# Antibody variants against the competence-specific genes regulator

Target, the competence-specific genes regulator: MSDFSDFLREQFSHLGDVSVRRMFGGAGLFCDGLMFALVADEVVYLKVDDHNRAAFEEKELEPFVYQRKAQPVTLSYHRAPEEIFDDPDAARYWGRLALDAAVRGRKT

Starting antibody Fv, numbered sequentially along each chain: VH: EVQLVQSGAEVKKPGASVKVSCKASGYTITDYITHWVRQAPGQGLEWIGGISLLISLIKYRQKFQGRVTMTADTSTSTVYMELSSLRSEDTAVYYCARNSSIESGGWSVELLGVWGQGTLVTVSS VL: DVQVTQSPSSLSASVGDRVTITCRSSQSLLDIFGHYLLSWYLHKPGKAPQLLIYEASNRLSGVPDRFSGSGSGTDFTLTISSLQPEDFATYYCMQDRKGPYTFGQGTKVEIK

Backbone model:
Amino acid sequence: MSDFSDFLREQFSHLGDVSVRRMFGGAGLFCDGLMFALVADEVVYLKVDDHNRAAFEEKELEPFVYQRKAQPVTLSYHRAPEEIFDDPDAARYWGRLALDAAVRGRKT
Amino acid sequence: EVQLVQSGAEVKKPGASVKVSCKASGYTITDYITHWVRQAPGQGLEWIGGISLLISLIKYRQKFQGRVTMTADTSTSTVYMELSSLRSEDTAVYYCARNSSIESGGWSVELLGVWGQGTLVTVSS
Amino acid sequence: DVQVTQSPSSLSASVGDRVTITCRSSQSLLDIFGHYLLSWYLHKPGKAPQLLIYEASNRLSGVPDRFSGSGSGTDFTLTISSLQPEDFATYYCMQDRKGPYTFGQGTKVEIK
């Protein structure tokens, strides 16, 4: 099936067995049961932690924010750089950064 | 087997709060979204909201914003929904439901395929 | 909010009849992944709702093949090709294209 979920799985296939799970009108991207990315409002966001945050901030990639009880809540996911869609080396680099953050988050 | 078992029926006075539990078995609650749906007598189904512990994302239908709180206890595999400032129109059967996965080429859809048995909440003076 | 409206609100039918229920959305339910995010549920008093059809036309495993879904964009149909005694229930469509998720008002299918 040629659709956006197949595209995302292919772009991040170097990480391992990537699956897409629909949630709240968007989707989550998982590798070996660990969520490393989410899709909301047509935008891909990658998992961020203290180890990889500087890479995202350097490129001014803003965090995902949603409203909860009239207060914004920032999730530990930041916009993916647009080059992940056209450049396999970028997809590999940024995908690895996100998955490594997800792995570290599991251990804490 | 995947199951959701809810707490028993409750009778409350207007202005009170109710906290309904939904105990999950056969899966890890942090891997799924738990939704809450209710049905008032003579009315249709109404989505209240949902919670994802994986990404700490909680969404409520706007009409419940400010009165509903969804929480979870992973040590007991239990999700909770608390509704405050109860009114007579909050009398309903409350269901928890989990999104269901249909695996096809690494794709899963969000369905309300696994449901609890329902909890009747009656609000009367 | 995305509104979904069912028609009819109720109907009377006999065992063996063909039954058609429609669901209309206030906006397209097509998502970026190419799917129409409309599902159909069956609900009987005293029981939890039961999922029948997902993504407009896909029958959940274990659901009898007399149930079928069709439609696209904003207009969707649930068809029961030959009504059975266990099919007398209330049917709901639901959209999950955008939060908040919304159900139709329901269609009660009663024995004639």

All structures and changes in binding were predicted by computation, and none was checked by experiment.

## Light-chain D31->K

Light-chain D31->K was predicted to diminish binding, so the starting design remained the current lead. The aspartate had formed a salt bridge with target R22, whereas the lysine could not be placed reliably. Reversing the charge probably turned an attraction into a repulsion.

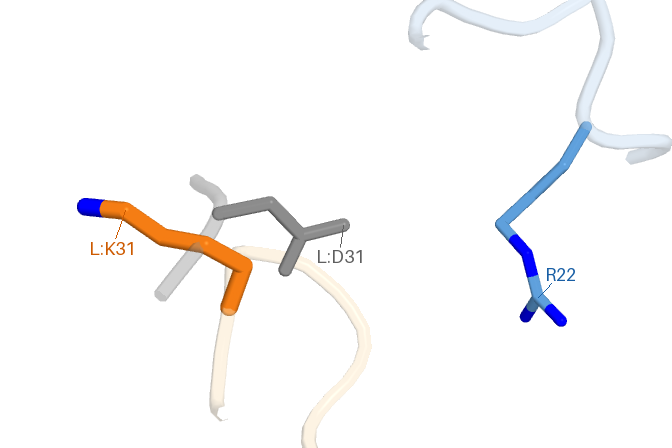
Light-chain D31->K, with the old side chain in gray, the new one in orange and target R22 in blue. Throughout, dashed lines are the polar contacts of just the one model drawn; the discussion ignores those that don't recur across predictions.

## Heavy-chain S56->D

The predicted effect of heavy-chain S56->D was positive, and this mutant became the current lead. The aspartate, in CDR-H2, kept serine's backbone hydrogen bond to target Y66 and added a backbone hydrogen bond and a salt bridge to target R68. Heavy-chain V68 also gained a backbone hydrogen bond to target K69. An acidic side chain seemed to suit this basic stretch of the target.

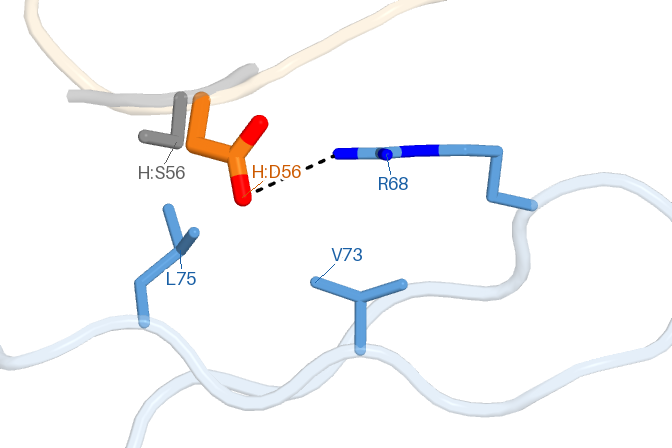
Heavy-chain S56->D with target R68, V73 and L75.

## Light-chain F33->W and G34->Q

Together, light-chain F33->W and G34->Q left predicted binding about the same and were not kept. In CDR-L1, tryptophan covered the same largely hydrophobic patch as phenylalanine (target F4, S5, L8, V20, A27 and V39) and added a backbone hydrogen bond to target S2, which the glutamine only grazed. Heavy-chain D56 lost its salt bridge to target R68.

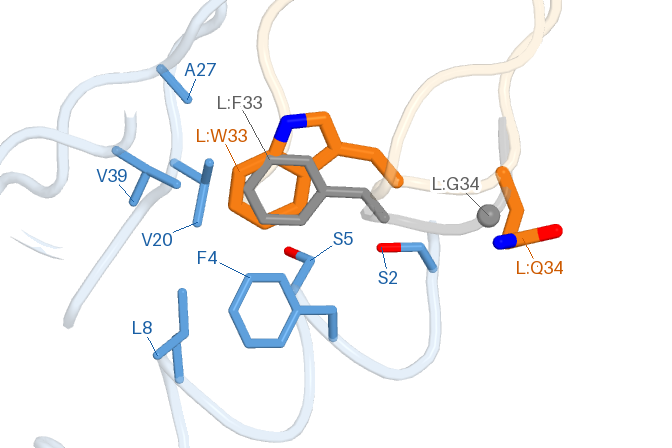
Light-chain F33->W and G34->Q with target S2, F4, S5, L8, V20, A27 and V39.

## Heavy-chain G105->Y

Heavy-chain G105->Y had a neutral predicted effect, and the current lead stood. Both residues made a backbone hydrogen bond from CDR-H3 to target R9. That bond needs no particular side chain, and the added ring found no steady partner.

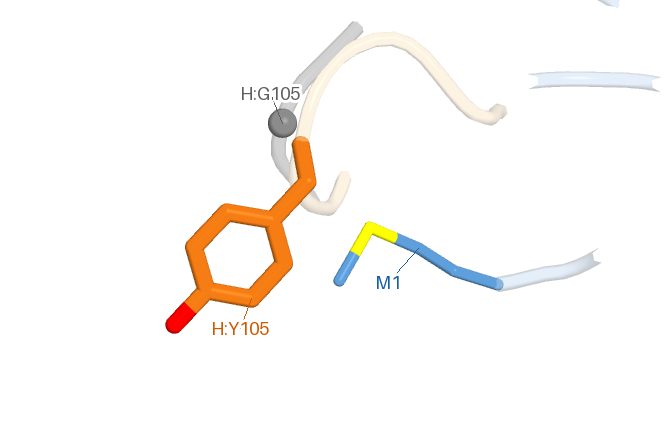
Heavy-chain G105->Y with target M1.

## Heavy-chain L57->I

Predicted binding hardly moved with heavy-chain L57->I, which was set aside. Isoleucine preserved the packing against target F24 and Y66 and also reached target L75. Elsewhere, heavy-chain I55 met target M23 and light-chain D96 gained a backbone hydrogen bond to target R22, but the heavy-chain D56 salt bridge disappeared. The gains and the loss may have offset each other.

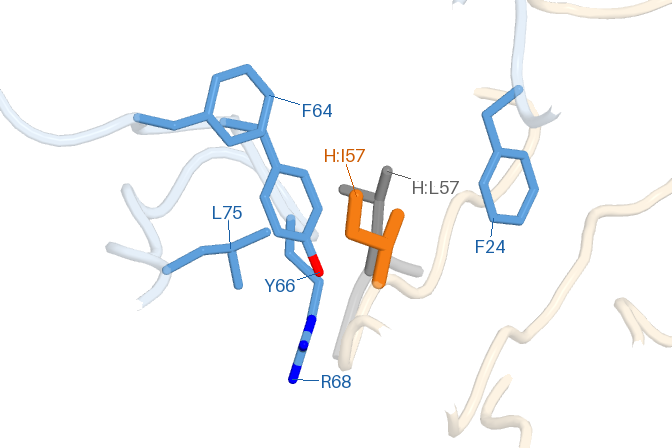
Heavy-chain L57->I with target F24, Y66 and L75.

## Heavy-chain G50->Y and light-chain G34->D

For heavy-chain G50->Y with light-chain G34->D, the predicted effect was negative, and both were dropped. Like the glycine before it, the tyrosine only brushed target F24, while the aspartate made marginal contact with target S2 and D3. Heavy-chain I33 and L57 came away from target F24, and heavy-chain L54 from target F30. New contacts with target R21, R22 and F24 apparently did not compensate. Crowding by the ring or repulsion near target D3 could have been responsible, but neither mutation was tried alone.

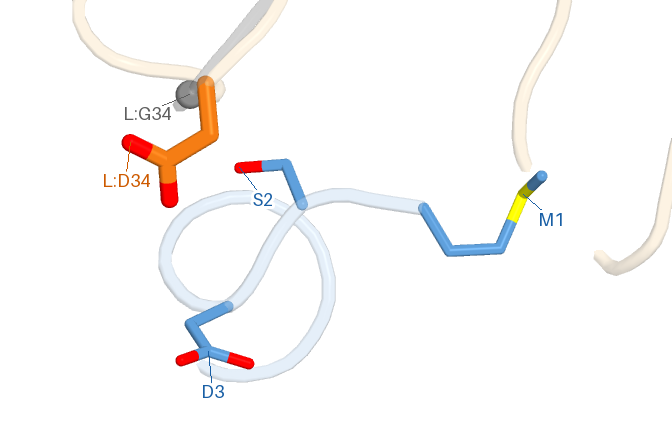
Light-chain G34->D with target M1, S2 and D3.

## Heavy-chain E110->R

Heavy-chain E110->R was predicted to diminish binding sharply and was discarded. The CDR-H3 glutamate had rested against target R22 and M23 and hydrogen-bonded to the backbone of target F24. Arginine held no lasting contact, and backbone hydrogen bonds from heavy-chain G105 to target R9 and from heavy-chain S108 to target R22 were lost too. A long, positive side chain beside target R22 probably unsettled the loop.

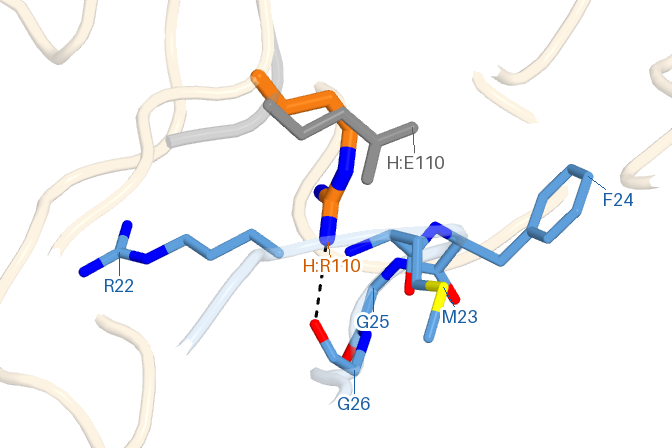
Heavy-chain E110->R with target R22, M23 and F24.

## Heavy-chain G106->N

No appreciable change in binding was predicted for heavy-chain G106->N, so the glycine stayed. Asparagine retained the main-chain hydrogen bond with target V20 and lay against target R9 and S19. In exchange, heavy-chain G105 lost its bond to target R9, and light-chain F33 its contact with target V20.

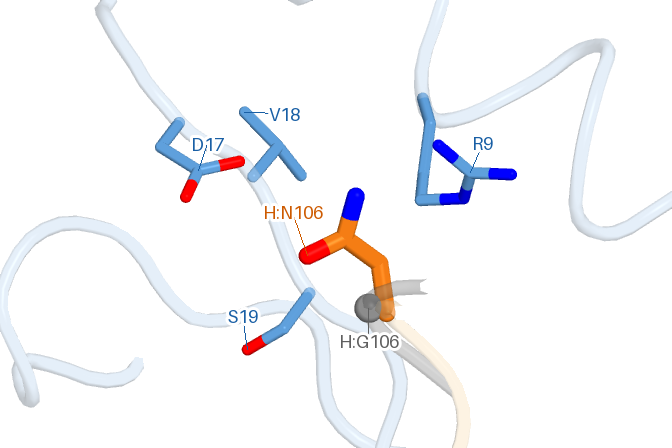
Heavy-chain G106->N with target R9 and S19.

## Light-chain H35->Q

The light-chain H35->Q mutant roughly matched the current lead in predicted binding and did not replace it. Histidine had hydrogen-bonded to target R22, while glutamine only skimmed target M1. The lost bond apparently mattered little, perhaps because other antibody residues also held that arginine.

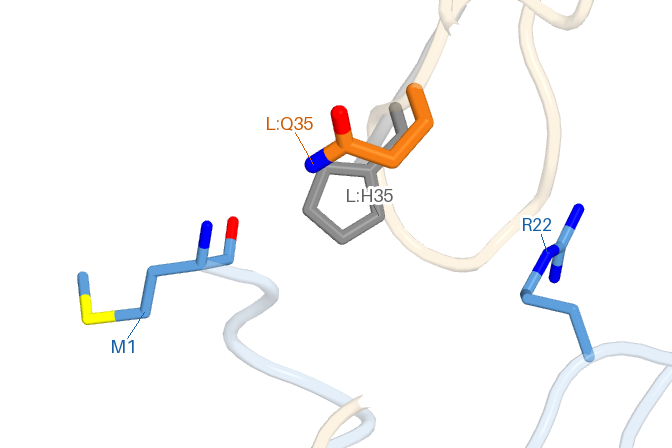
Light-chain H35->Q with target M1 and R22.

## Heavy-chain I33->V and light-chain F33->L

Combining heavy-chain I33->V with light-chain F33->L had a strongly negative predicted effect, and neither was retained. The valine, in CDR-H1, still contacted target M23 and F24. The leucine kept target F4 and S5 but no longer reached target L8, V20, A27 or V39. Heavy-chain V68 also lost its bond to target K69. Poorer filling of the hydrophobic patch seemed the likeliest cause, although a contribution from the valine could not be excluded.

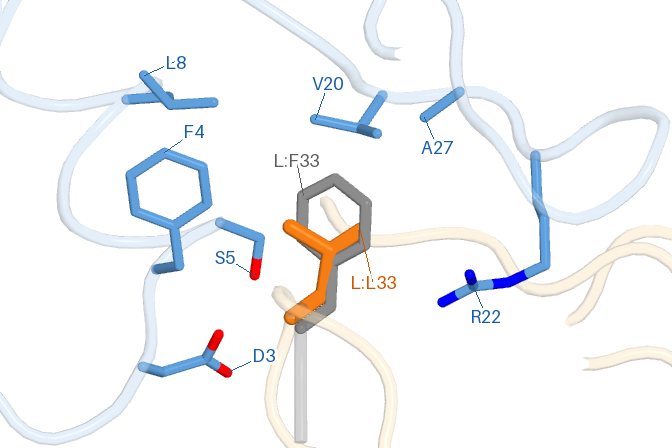
Light-chain F33->L with target F4, S5, L8, V20 and A27.

## Light-chain L37->Y

With light-chain L37->Y, binding was predicted to diminish, and the leucine was kept. Either side chain lay against target R22, but in the mutant light-chain D31 lost its salt bridge to that arginine and light-chain F33 left target V20. The bulkier ring may have displaced its CDR-L1 neighbors.

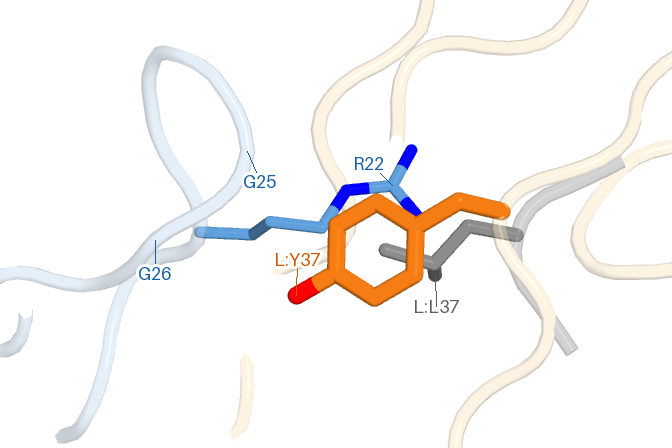
Light-chain L37->Y with target R22, G25 and G26.

## Heavy-chain I33->M and L57->M

The predicted effect of heavy-chain I33->M plus L57->M was neutral, leaving the current lead in place. Heavy-chain M33 maintained the contacts with target M23 and F24, and heavy-chain M57 added target F64 to F24 and Y66. Heavy-chain S108 gained contact with target R21, while the heavy-chain D56 salt bridge was lost. Flexible methionines appeared to be adequate substitutes for the branched hydrophobic residues.

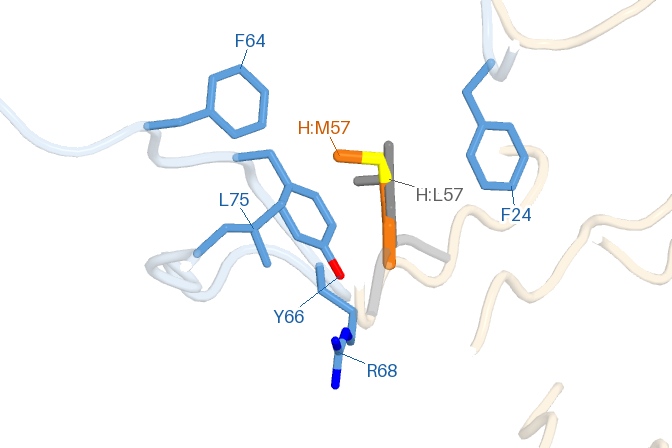
Heavy-chain L57->M with target F24, F64 and Y66.

## Heavy-chain S52->Y

Heavy-chain S52->Y was predicted to boost binding and joined heavy-chain S56->D in the current lead. The CDR-H2 serine had touched target F24. Tyrosine packed against target M23 instead, and heavy-chain S108 settled against target R21. Aromatic rings pair well with methionine, and burying more of that nonpolar surface plausibly supplied the gain.

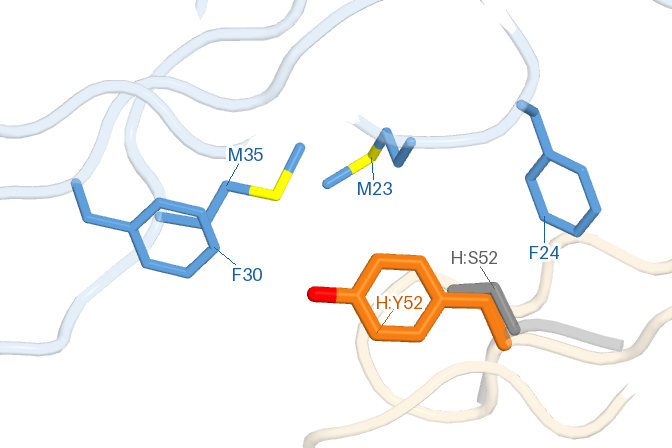
Heavy-chain S52->Y with target M23, F24, F30 and M35.

## Heavy-chain V109->P and light-chain G99->T

Heavy-chain V109->P and light-chain G99->T together had a positive predicted effect, and both entered the current lead. Proline, like valine, only grazed target R22. Threonine, in CDR-L3, packed against target F24, where glycine had made no stable contact, and heavy-chain H35 left that ring. Light-chain R97 gained a backbone hydrogen bond to target R22, although their positive charges came close. The proline may have stiffened CDR-H3, or the threonine's packing may have helped, but their contributions were not separated.

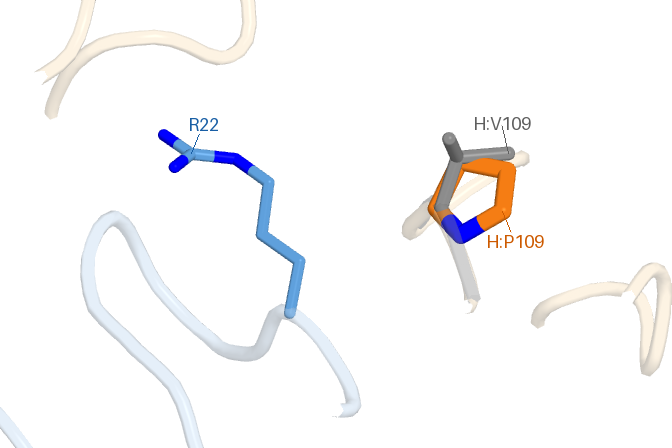
Heavy-chain V109->P with target R22.

## Heavy-chain K59->L

Heavy-chain K59->L was predicted to neither boost nor diminish binding appreciably, and was not adopted. Leucine kept lysine's contact with target F24 and added target Y66. Heavy-chain H35 returned to target F24, while heavy-chain D56 lost its backbone hydrogen bond to target R68. The nonpolar stem of lysine may already have provided enough packing.

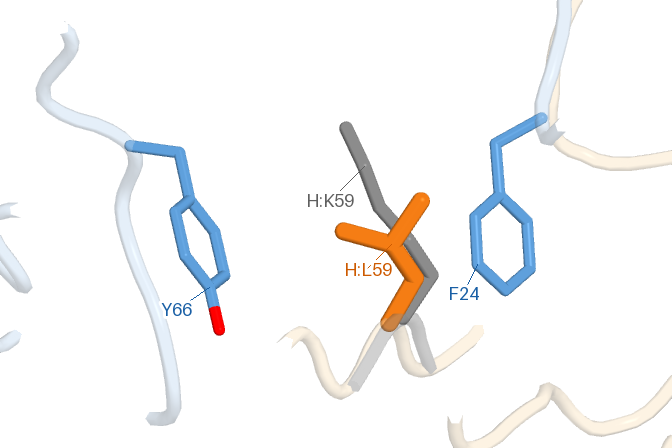
Heavy-chain K59->L with target F24 and Y66.

## Heavy-chain S52->Y, S56->D and V109->P with light-chain G99->T

The best design of the series carried these four mutations and was predicted to bind far better than the starting antibody.

Its sequence: VH: EVQLVQSGAEVKKPGASVKVSCKASGYTITDYITHWVRQAPGQGLEWIGGIYLLIDLIKYRQKFQGRVTMTADTSTSTVYMELSSLRSEDTAVYYCARNSSIESGGWSPELLGVWGQGTLVTVSS VL: DVQVTQSPSSLSASVGDRVTITCRSSQSLLDIFGHYLLSWYLHKPGKAPQLLIYEASNRLSGVPDRFSGSGSGTDFTLTISSLQPEDFATYYCMQDRKTPYTFGQGTKVEIK

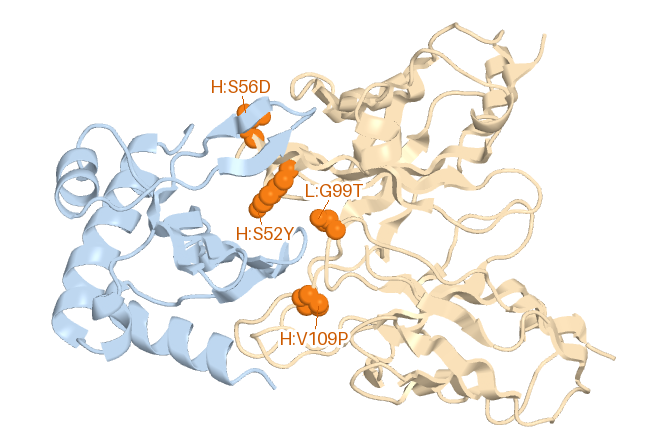
The final complex, with the target in pale blue, the antibody in pale orange and side chains that differ from the start as orange spheres.

## What the predictions favored

Around target R22, the predictions favored acidic residues at light-chain 31 and heavy-chain 110, with leucine at light-chain 37. The hydrophobic patch around target F4 and V20 appeared to need an aromatic ring at light-chain 33. Heavy-chain 106 and 108 bonded to the target strand at V20 and R22 through the backbone, so loop shape probably mattered most there.

Target M23, F24 and Y66 suited nonpolar packing, supplied by tyrosine at heavy-chain 52 and medium-sized hydrophobic residues at heavy-chain 33 and 57. Heavy-chain P109 and light-chain T99 were favored as a pair. Near target R68, aspartate was preferred to serine at heavy-chain 56, although several mutants lost its salt bridge at no net predicted cost.

The changes to avoid were positive charges at light-chain 31 or heavy-chain 110, tyrosine at light-chain 37, heavy-chain Y50 combined with light-chain D34, and shrinking position 33 in both antibody chains together. Extra contacts alone often left predicted binding unchanged, especially when others were lost in return.